Designing a minibinder for a Sphingomonadales peptidase A2 domain-containing protein

An exposed patch of β-structure poses a mixed chemical problem: a binder must cover nonpolar side chains while compensating nearby backbone and charged groups for the water they lose. Such a site on a peptidase A2 domain-containing protein from Sphingomonadales was the target for a 90-residue minibinder. All structures and binding outcomes described here were computed predictions, not measurements.

Target sequence: MLVQRCALDQHRLVIPVSVSKPSFDSGTFMGHFSQERHRALVDTGAQRTVVSRTVIAEQNLFRTGHMEFSGLHGPQTHSRYLAAIGIWAHRVDSNAASASLAGTELSIFAIETPFEVVDMDDNLNFDLILGFDVLKQFSFKFDHQDKEFEMVVKP

Starting binder: MKKKNKYKLKFKKSAGMSPEEAEKIAEKIVEKYGEGFYAEIDFFKQKSGKLNAIIQFEVEGDGKPEDNFAFLVQADTLEEFLKKLEELLK

Computed backbone of the complex, before any changes:
């Protein structure tokens, strides 16, 4: 079982993710994720995932969108890219799903679909915004009394 | 209308489907669009059965070899997939 938990004290839900160009190595879909972990803001109010321009350039993501395929309207410039997204989460025993995460190591969960992401300017607080397009893959819980956010990345 | 319409279709890789299933998809794409354009297509089928393709058009000539361009086509059925591909190629 892979889970990510955050304390709610900071009013921002930031989790570690990796981004890469989509790949089908080893006969399965996955990215070649670098060791670099990016700060991803969890935002269920965003319909589309957004990635900073620095991360896009570092990972050399495919630009996607309207090239000159329509011809009659000229080229359209869309700041959209194709990305593979991996979420770093703690491996826990299913019997200990409510147990402390202290001392557990992070493992990456590669999401089995690529995403069309939008670029954004770099900022000091996060490198990505995970939108509903990604987040709808997972189950999560907000517990105000326990001051905890939990996301089950893999049951 | 496309500029440089001298592409050839080339399948690179498939995952999550049998080689026979991938060949049937390839045959339908070639039958519909013929030999007149070139794209490298990576197919994969999710555990849910959803079809995915990452499609890279190679443009003959000098212009954009450094531009990383690819398109994603996702569909639940082959018929839907081919319809979306047709729209992309317009």
């Amino acid at each position: 079982m892979l889970v990510q938990r955050c304390a709610l004290d900071q009013h921002r839900l930031v989790i570690p993710v990796s981004v890469s160009k989509p790949s089908f190595d080893s006969g399965t879909f996955m990215g070649h994720f670098s060791q670099e972990r990016h700060r991803a803001l969890v935002d269920t109010g965003a319909q589309r995932t957004v990635v900073s321009r620095t991360v896009i350039a570092e990972q050399n993501l495919f630009r996607t969108g309207h090239m000159e395929f329509s011809g009659l309207h000229g080229p359209q410039t869309h700041s959209r890219y194709l990305a593979a997204i991996g979420i770093w989460a703690h491996r826990v025993d299913s019997n200990a799903a409510s147990a402390s995460l202290a001392g557990t190591e992070l493992s990456i969960f590669a999401i089995e679909t690529p995403f069309e992401v939008v670029d954004m300017d770099d900022n000091l607080n996060f490198d990505l915004i995970l939108g509903f397009d990604v987040l709808k893959q997972f189950s999560f819980k907000f517990d105000h009394q326990d001051k905890e956010f939990e996301m089950v990345v893999k049951p | 209308m496309k500029k440089k319409n001298k592409y050839k279709l080339k399948f690179k890789k498939s995952a999550g489907m049998s080689p026979e299933e991938a060949e049937k998809i390839a045959e339908k794409i070639v039958e519909k669009y013929g030999e007149g354009f070139y794209a490298e297509i990576d197919f994969f089928k999710q555990k849910s059965g959803k079809l995915n393709a990452i499609i890279q058009f190679e443009v003959e000539g000098d212009g954009k070899p450094e531009d990383n361009f690819a398109f994603l086509v996702q569909a639940d059925t082959l018929e839907e997939f081919l319809k979306k591909l047709e729209e992309l190629l317009k």

In the starting model, the binder's fourth strand paired with the target backbone at Arg63. Side chains from its second, third and fourth strands faced target Phe24, Phe29, Phe62, Leu82 and Pro114. Every substitution below was made in the binder, on the running best at the time.

1. The substitution p.Glu58Asn changed a third-strand residue that had no lasting contact with the target. The prediction: a worse binder. No reliable bound arrangement emerged, so contacts could not explain the loss, and the starting design was kept.

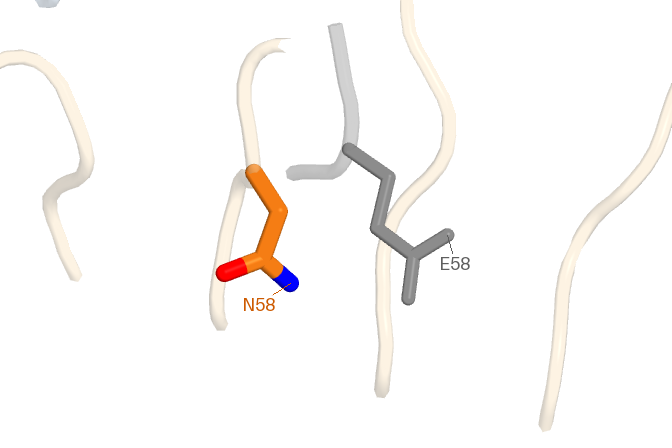
Close-up of p.Glu58Asn, with the old side chain gray and the new one orange; target residues, blue in close-ups, are too distant to appear here. The close-ups each come from a single predicted structure, whose polar contacts are dashed; the text follows the consensus of the predictions, so the two can differ.

2. This variant combined p.Lys47Arg, p.Gln56Glu and p.Glu58Asn. Binder loop residue Lys47 had grazed target Glu112; on the third strand, Gln56 had rested on target Phe62 and Glu58 had lacked a steady partner. Under these substitutions, predicted affinity moved upward, and all three entered the running best. Binder Arg47 formed a salt bridge with target Glu112, binder Glu56 formed one with target Lys21, and binder Asn58 joined Glu56 against target Phe62. The binder shifted, its Gln46 gaining a hydrogen bond to target Thr113 and its Asn68 losing those to target Lys21 and Asn60. The new charge pairs plausibly helped, though neither was tested alone. A substitution that had been unfavorable by itself could thus belong to a favorable combination.

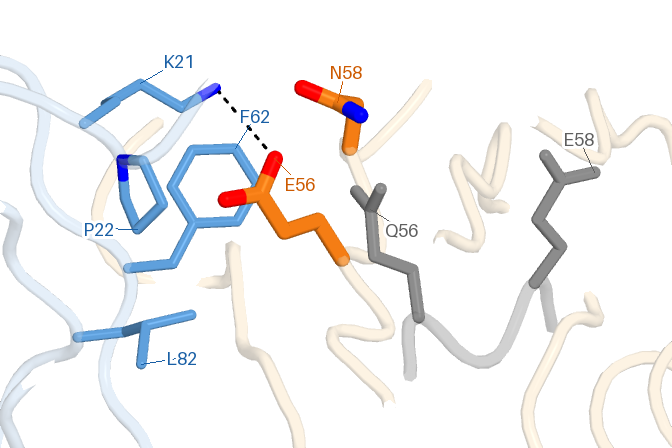
The substitutions p.Gln56Glu and p.Glu58Asn, with target Lys21, Pro22, Phe62 and Leu82.

3. The substitution p.Phe44Ala removed a second-strand ring that had lain against target Phe24 and Phe29. Here it lowered predicted binding sharply and was discarded. The binder could not be placed with confidence, probably because a methyl group could not fill the ring's place in this aromatic cluster.

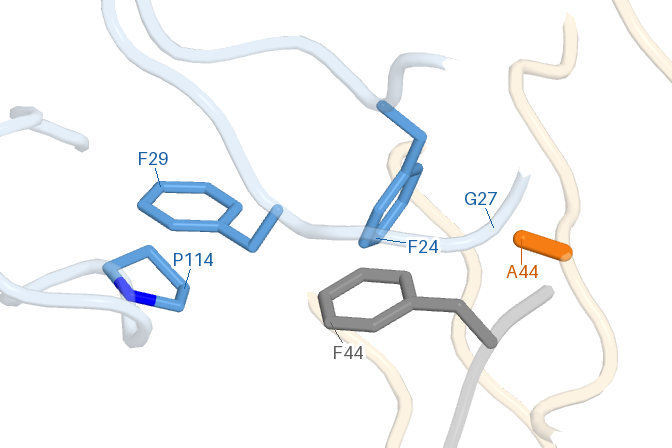
The substitution p.Phe44Ala, with target Phe24, Gly27, Phe29 and Pro114.

4. Next came p.Phe44Tyr, p.Gln46Tyr and p.Gln74His. Binder Phe44 had contacted target Phe24 and Phe29, while the glutamines, on the second and fourth strands, had hydrogen-bonded to target Thr113. The binder bearing these substitutions was predicted to engage the target far less tightly than the running best did. No dependable complex emerged, and the loss could not be assigned to any one change.

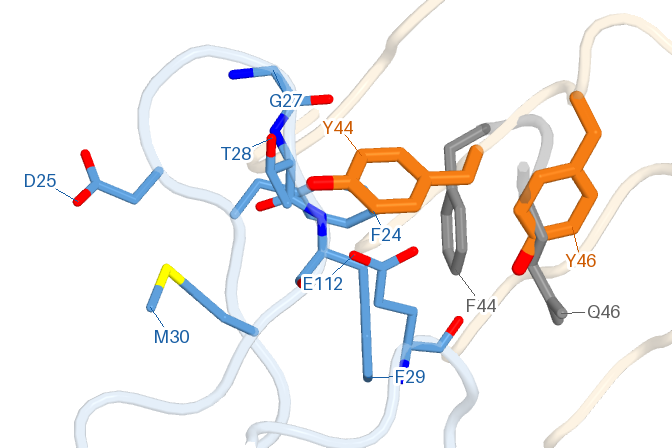
The substitutions p.Phe44Tyr and p.Gln46Tyr, overlaid on the earlier design's pose, with target residues including Phe24, Phe29 and Glu112.

5. This variant carried p.Phe44Tyr alone, adding a hydroxyl to the ring that had met target Phe24 and Phe29. The computed result: a much worse binder. Binder Tyr44 kept target Phe24 but lost Phe29, and binder Gln46 lost its hydrogen bond to target Thr113. A new salt bridge from binder Lys12 to target Asp25 did not compensate. The cluster seemed to accommodate a polar hydroxyl poorly, which might also have accounted for variant 4.

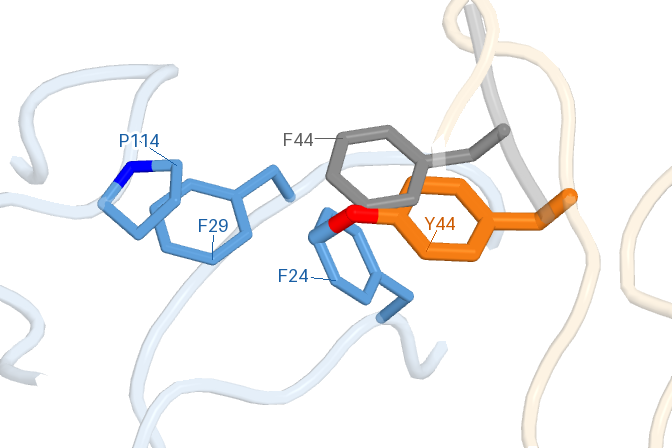
The substitution p.Phe44Tyr, with target Phe24, Phe29 and Pro114.

6. The substitutions p.Asn52Leu, p.Asn58Leu and p.Phe69Thr came together. On the binder's third strand, Asn52 had brushed target Pro114 and Asn58 had rested on target Phe62; fourth-strand Phe69 had skimmed target Phe62 and Arg63. Under this set, modelled affinity moved far downward. Binder Leu52 settled on target Pro114, but binder Leu58 had no steady partner and Thr69 made only glancing contacts. The binder shifted, regaining its original Asn68 hydrogen bonds while its Gln46 left target Thr113. This partial reversal of variant 2 may have been the cost.

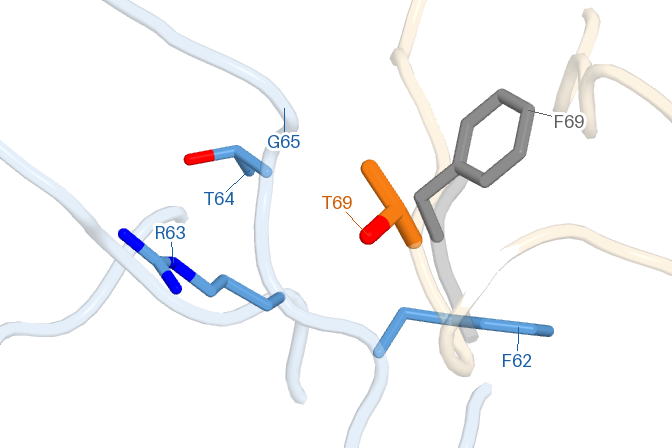
The substitution p.Phe69Thr, with target Phe62, Arg63, Thr64 and Gly65.

7. The substitution p.Ala70Phe enlarged a fourth-strand residue that had touched target Phe62 and paired, backbone to backbone, with target Arg63. Here it greatly lowered predicted binding. The binder's placement became uncertain, suggesting that the closely paired strands left no room for a ring.

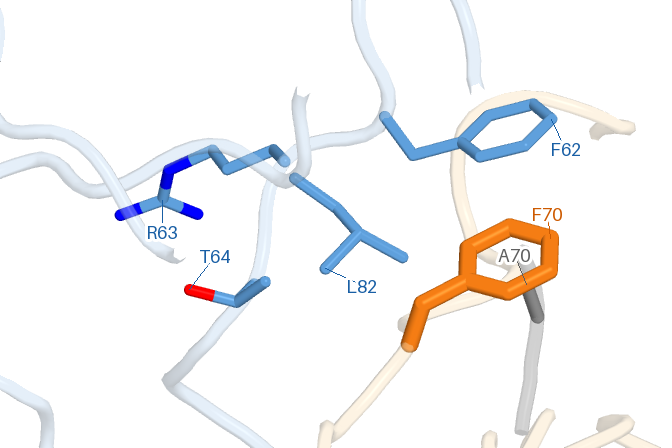
The substitution p.Ala70Phe, with target Phe62, Arg63, Thr64 and Leu82.

8. The substitution p.Asp42Tyr replaced a second-strand carboxylate that had lain against target Phe24. The binder bearing it was predicted to engage the target more tightly than the running best did, and took its place. Binder Tyr42 contacted the same residue, so the gain probably came from better chemistry: an aromatic ring suits a phenylalanine neighbor better than a charge that is costly to strip of water.

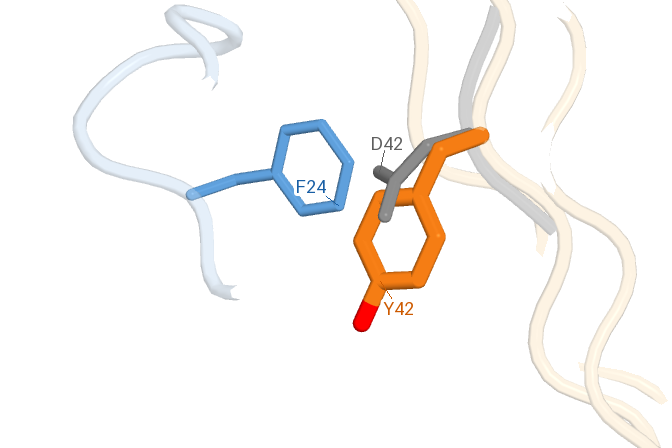
The substitution p.Asp42Tyr, with target Phe24.

9. The substitution p.Leu72Ala shortened a fourth-strand side chain that had reached target Leu82, Pro114 and Glu116. The prediction: a far worse binder. Of those target residues, alanine retained only Leu82. Contacts gained elsewhere, including a backbone hydrogen bond from binder Ala70 to target Gly65, apparently could not replace the leucine's packing.

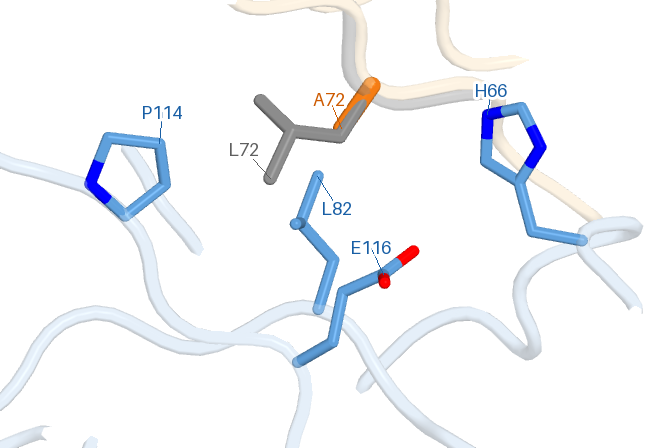
The substitution p.Leu72Ala, with target His66, Leu82, Pro114 and Glu116.

10. The substitution p.Gln46Arg put a positive charge where glutamine had touched and hydrogen-bonded to target Thr113. Under it, computed affinity moved steeply downward. The arginine kept those contacts and added a hydrogen bond to the backbone of target Glu112. However, binder Phe44, Arg47 and Ile54 lost packing against target Pro114, Glu112 and Pro22, respectively. A long cation beside binder Arg47 may have unsettled its neighbors.

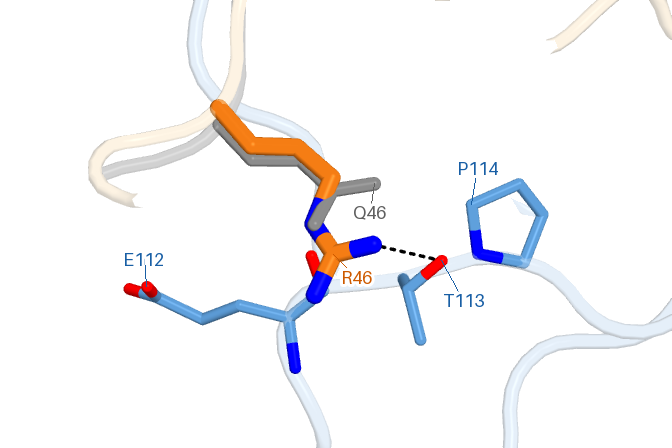
The substitution p.Gln46Arg, with target Glu112, Thr113 and Pro114.

11. The substitution p.Glu56Asp took one methylene from the side chain that had formed a salt bridge with target Lys21 and leaned on target Phe62. Here it lowered expected binding severely. No trustworthy bound structure resulted. Since the charge was unchanged, shorter reach or aspartate's poorer fit to β-strands was a likely cause.

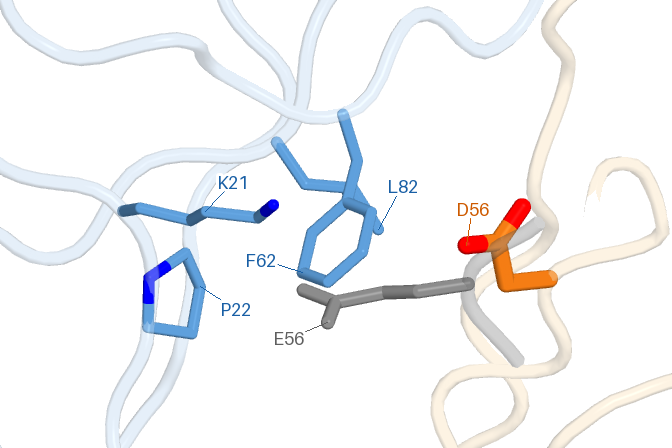
The substitution p.Glu56Asp, with target Lys21, Pro22, Phe62 and Leu82.

12. The substitution p.Ala70Asp changed the alanine that had sat against target Phe62 and bonded to the backbone of target Arg63. The binder bearing it was modelled as engaging the target much less tightly than the running best did. Its position was again unresolved. Burying a charge between paired strands was probably costly, and together with variant 7 this suggested a need for a small, uncharged residue.

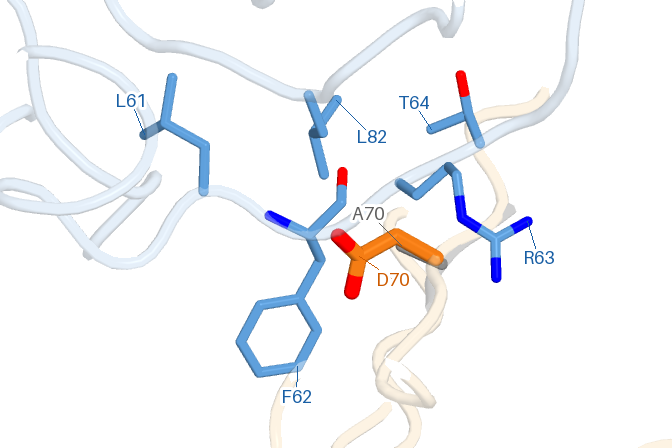
The substitution p.Ala70Asp, overlaid on the earlier design's pose, with target Leu61, Phe62, Arg63, Thr64 and Leu82.

13. This variant joined p.Glu56Asp, p.Asn68Tyr and p.Phe69Val. Binder Glu56 had engaged target Lys21 and Phe62, binder loop residue Asn68 had met target Phe62, and binder Phe69 had grazed target Phe62 and Arg63. The modelled result: a much worse binder. In a shifted complex, the aspartate kept target Phe62 without the salt bridge, the tyrosine only brushed target Arg63, and the valine lay on target Thr64. Given variant 11, p.Glu56Asp could have sufficed for the loss.

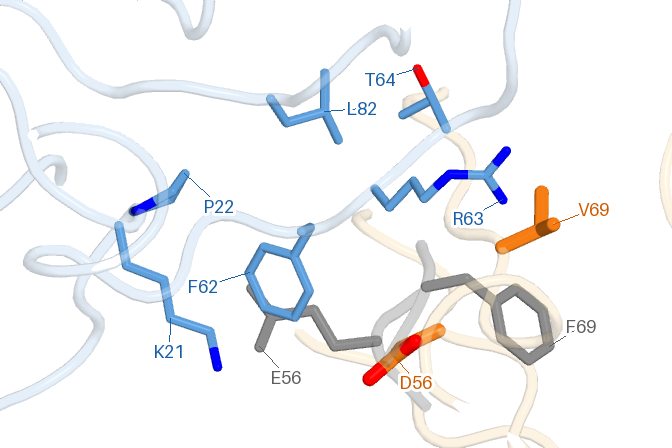
The substitutions p.Glu56Asp and p.Phe69Val, with target residues including Lys21, Phe62, Arg63 and Thr64.

14. Another combination was p.Asn68Phe, p.Ala70Phe and p.Gln74Ser. Binder Asn68 and Ala70 had contacted target Phe62, the alanine also pairing with target Arg63, and binder Gln74 had hydrogen-bonded to target Thr113. Here the set greatly lowered predicted binding. No convincing complex formed. The ring at binder position 70 was a likely cause, as in variant 7, leaving the other substitutions' effects unknown.

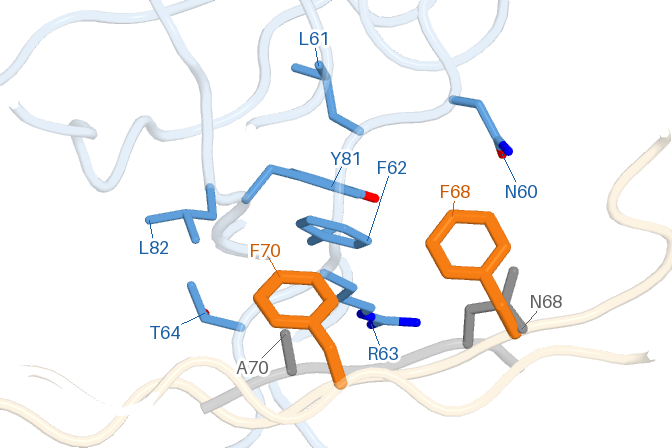
The substitutions p.Ala70Phe and p.Asn68Phe, with target residues including Asn60, Phe62, Arg63 and Leu82.

15. The substitution p.Gln46Glu exchanged an amide for a similarly sized carboxylate where the binder had touched and hydrogen-bonded to target Thr113. The binder bearing it was predicted to engage the target more tightly than the running best did, and replaced it. The glutamate preserved those contacts, binder Lys50 gained a hydrogen bond to target Thr113, and binder Asn52 settled on target Pro114, although binder Glu56 lost its salt bridge to target Lys21. A negative charge near binder Arg47 and Lys50 may have organized a region that an extra arginine had disturbed.

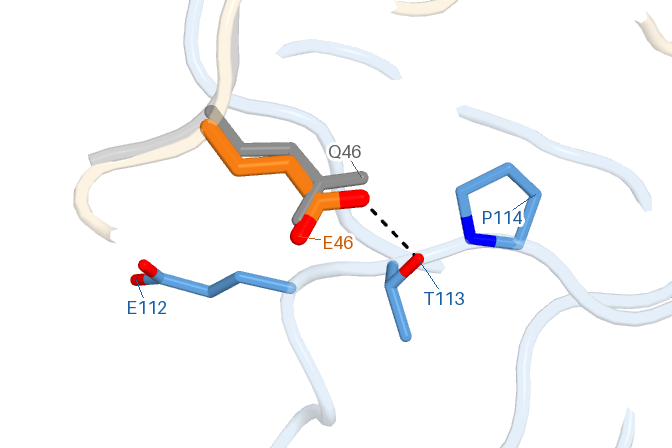
The substitution p.Gln46Glu, with target Glu112, Thr113 and Pro114.

Variant 15 was the best overall, carrying p.Asp42Tyr, p.Gln46Glu, p.Lys47Arg, p.Gln56Glu and p.Glu58Asn. Its predicted binding was far better than the starting design's, and its interface was modelled with confidence.

Final binder: MKKKNKYKLKFKKSAGMSPEEAEKIAEKIVEKYGEGFYAEIYFFKERSGKLNAIIEFNVEGDGKPEDNFAFLVQADTLEEFLKKLEELLK

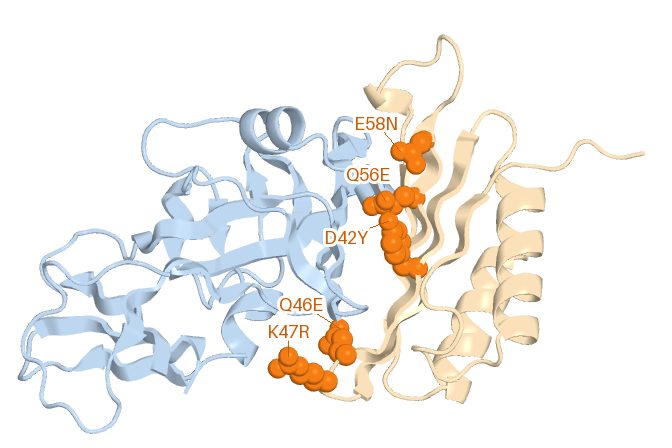
The whole final complex, with the target pale blue, the binder pale orange and side chains that differ from the start as orange spheres.

The predictions favored a binder sheet with closely fitted nonpolar contacts: tyrosine at 42 against target Phe24, phenylalanine at 44 against target Phe24, Phe29 and Pro114, and leucine at 72 across target Leu82 and Pro114. Binder Ile54 shared this surface but was never varied. Alanine at binder position 70 suited the backbone pairing with target Arg63.

Around that core, the predictions favored glutamate at binder position 46, beside target Thr113. They also favored, as a set, binder Arg47 facing target Glu112 and binder Glu56 and Asn58 against target Phe62. Binder Gln74 supplied hydrogen bonds to target Thr113 and Pro114, though it was never changed alone. The binder changes they disfavored were shrinking or hydroxylating Phe44, shortening Glu56 or Leu72, placing arginine at 46, and introducing a bulky ring or an acid at 70.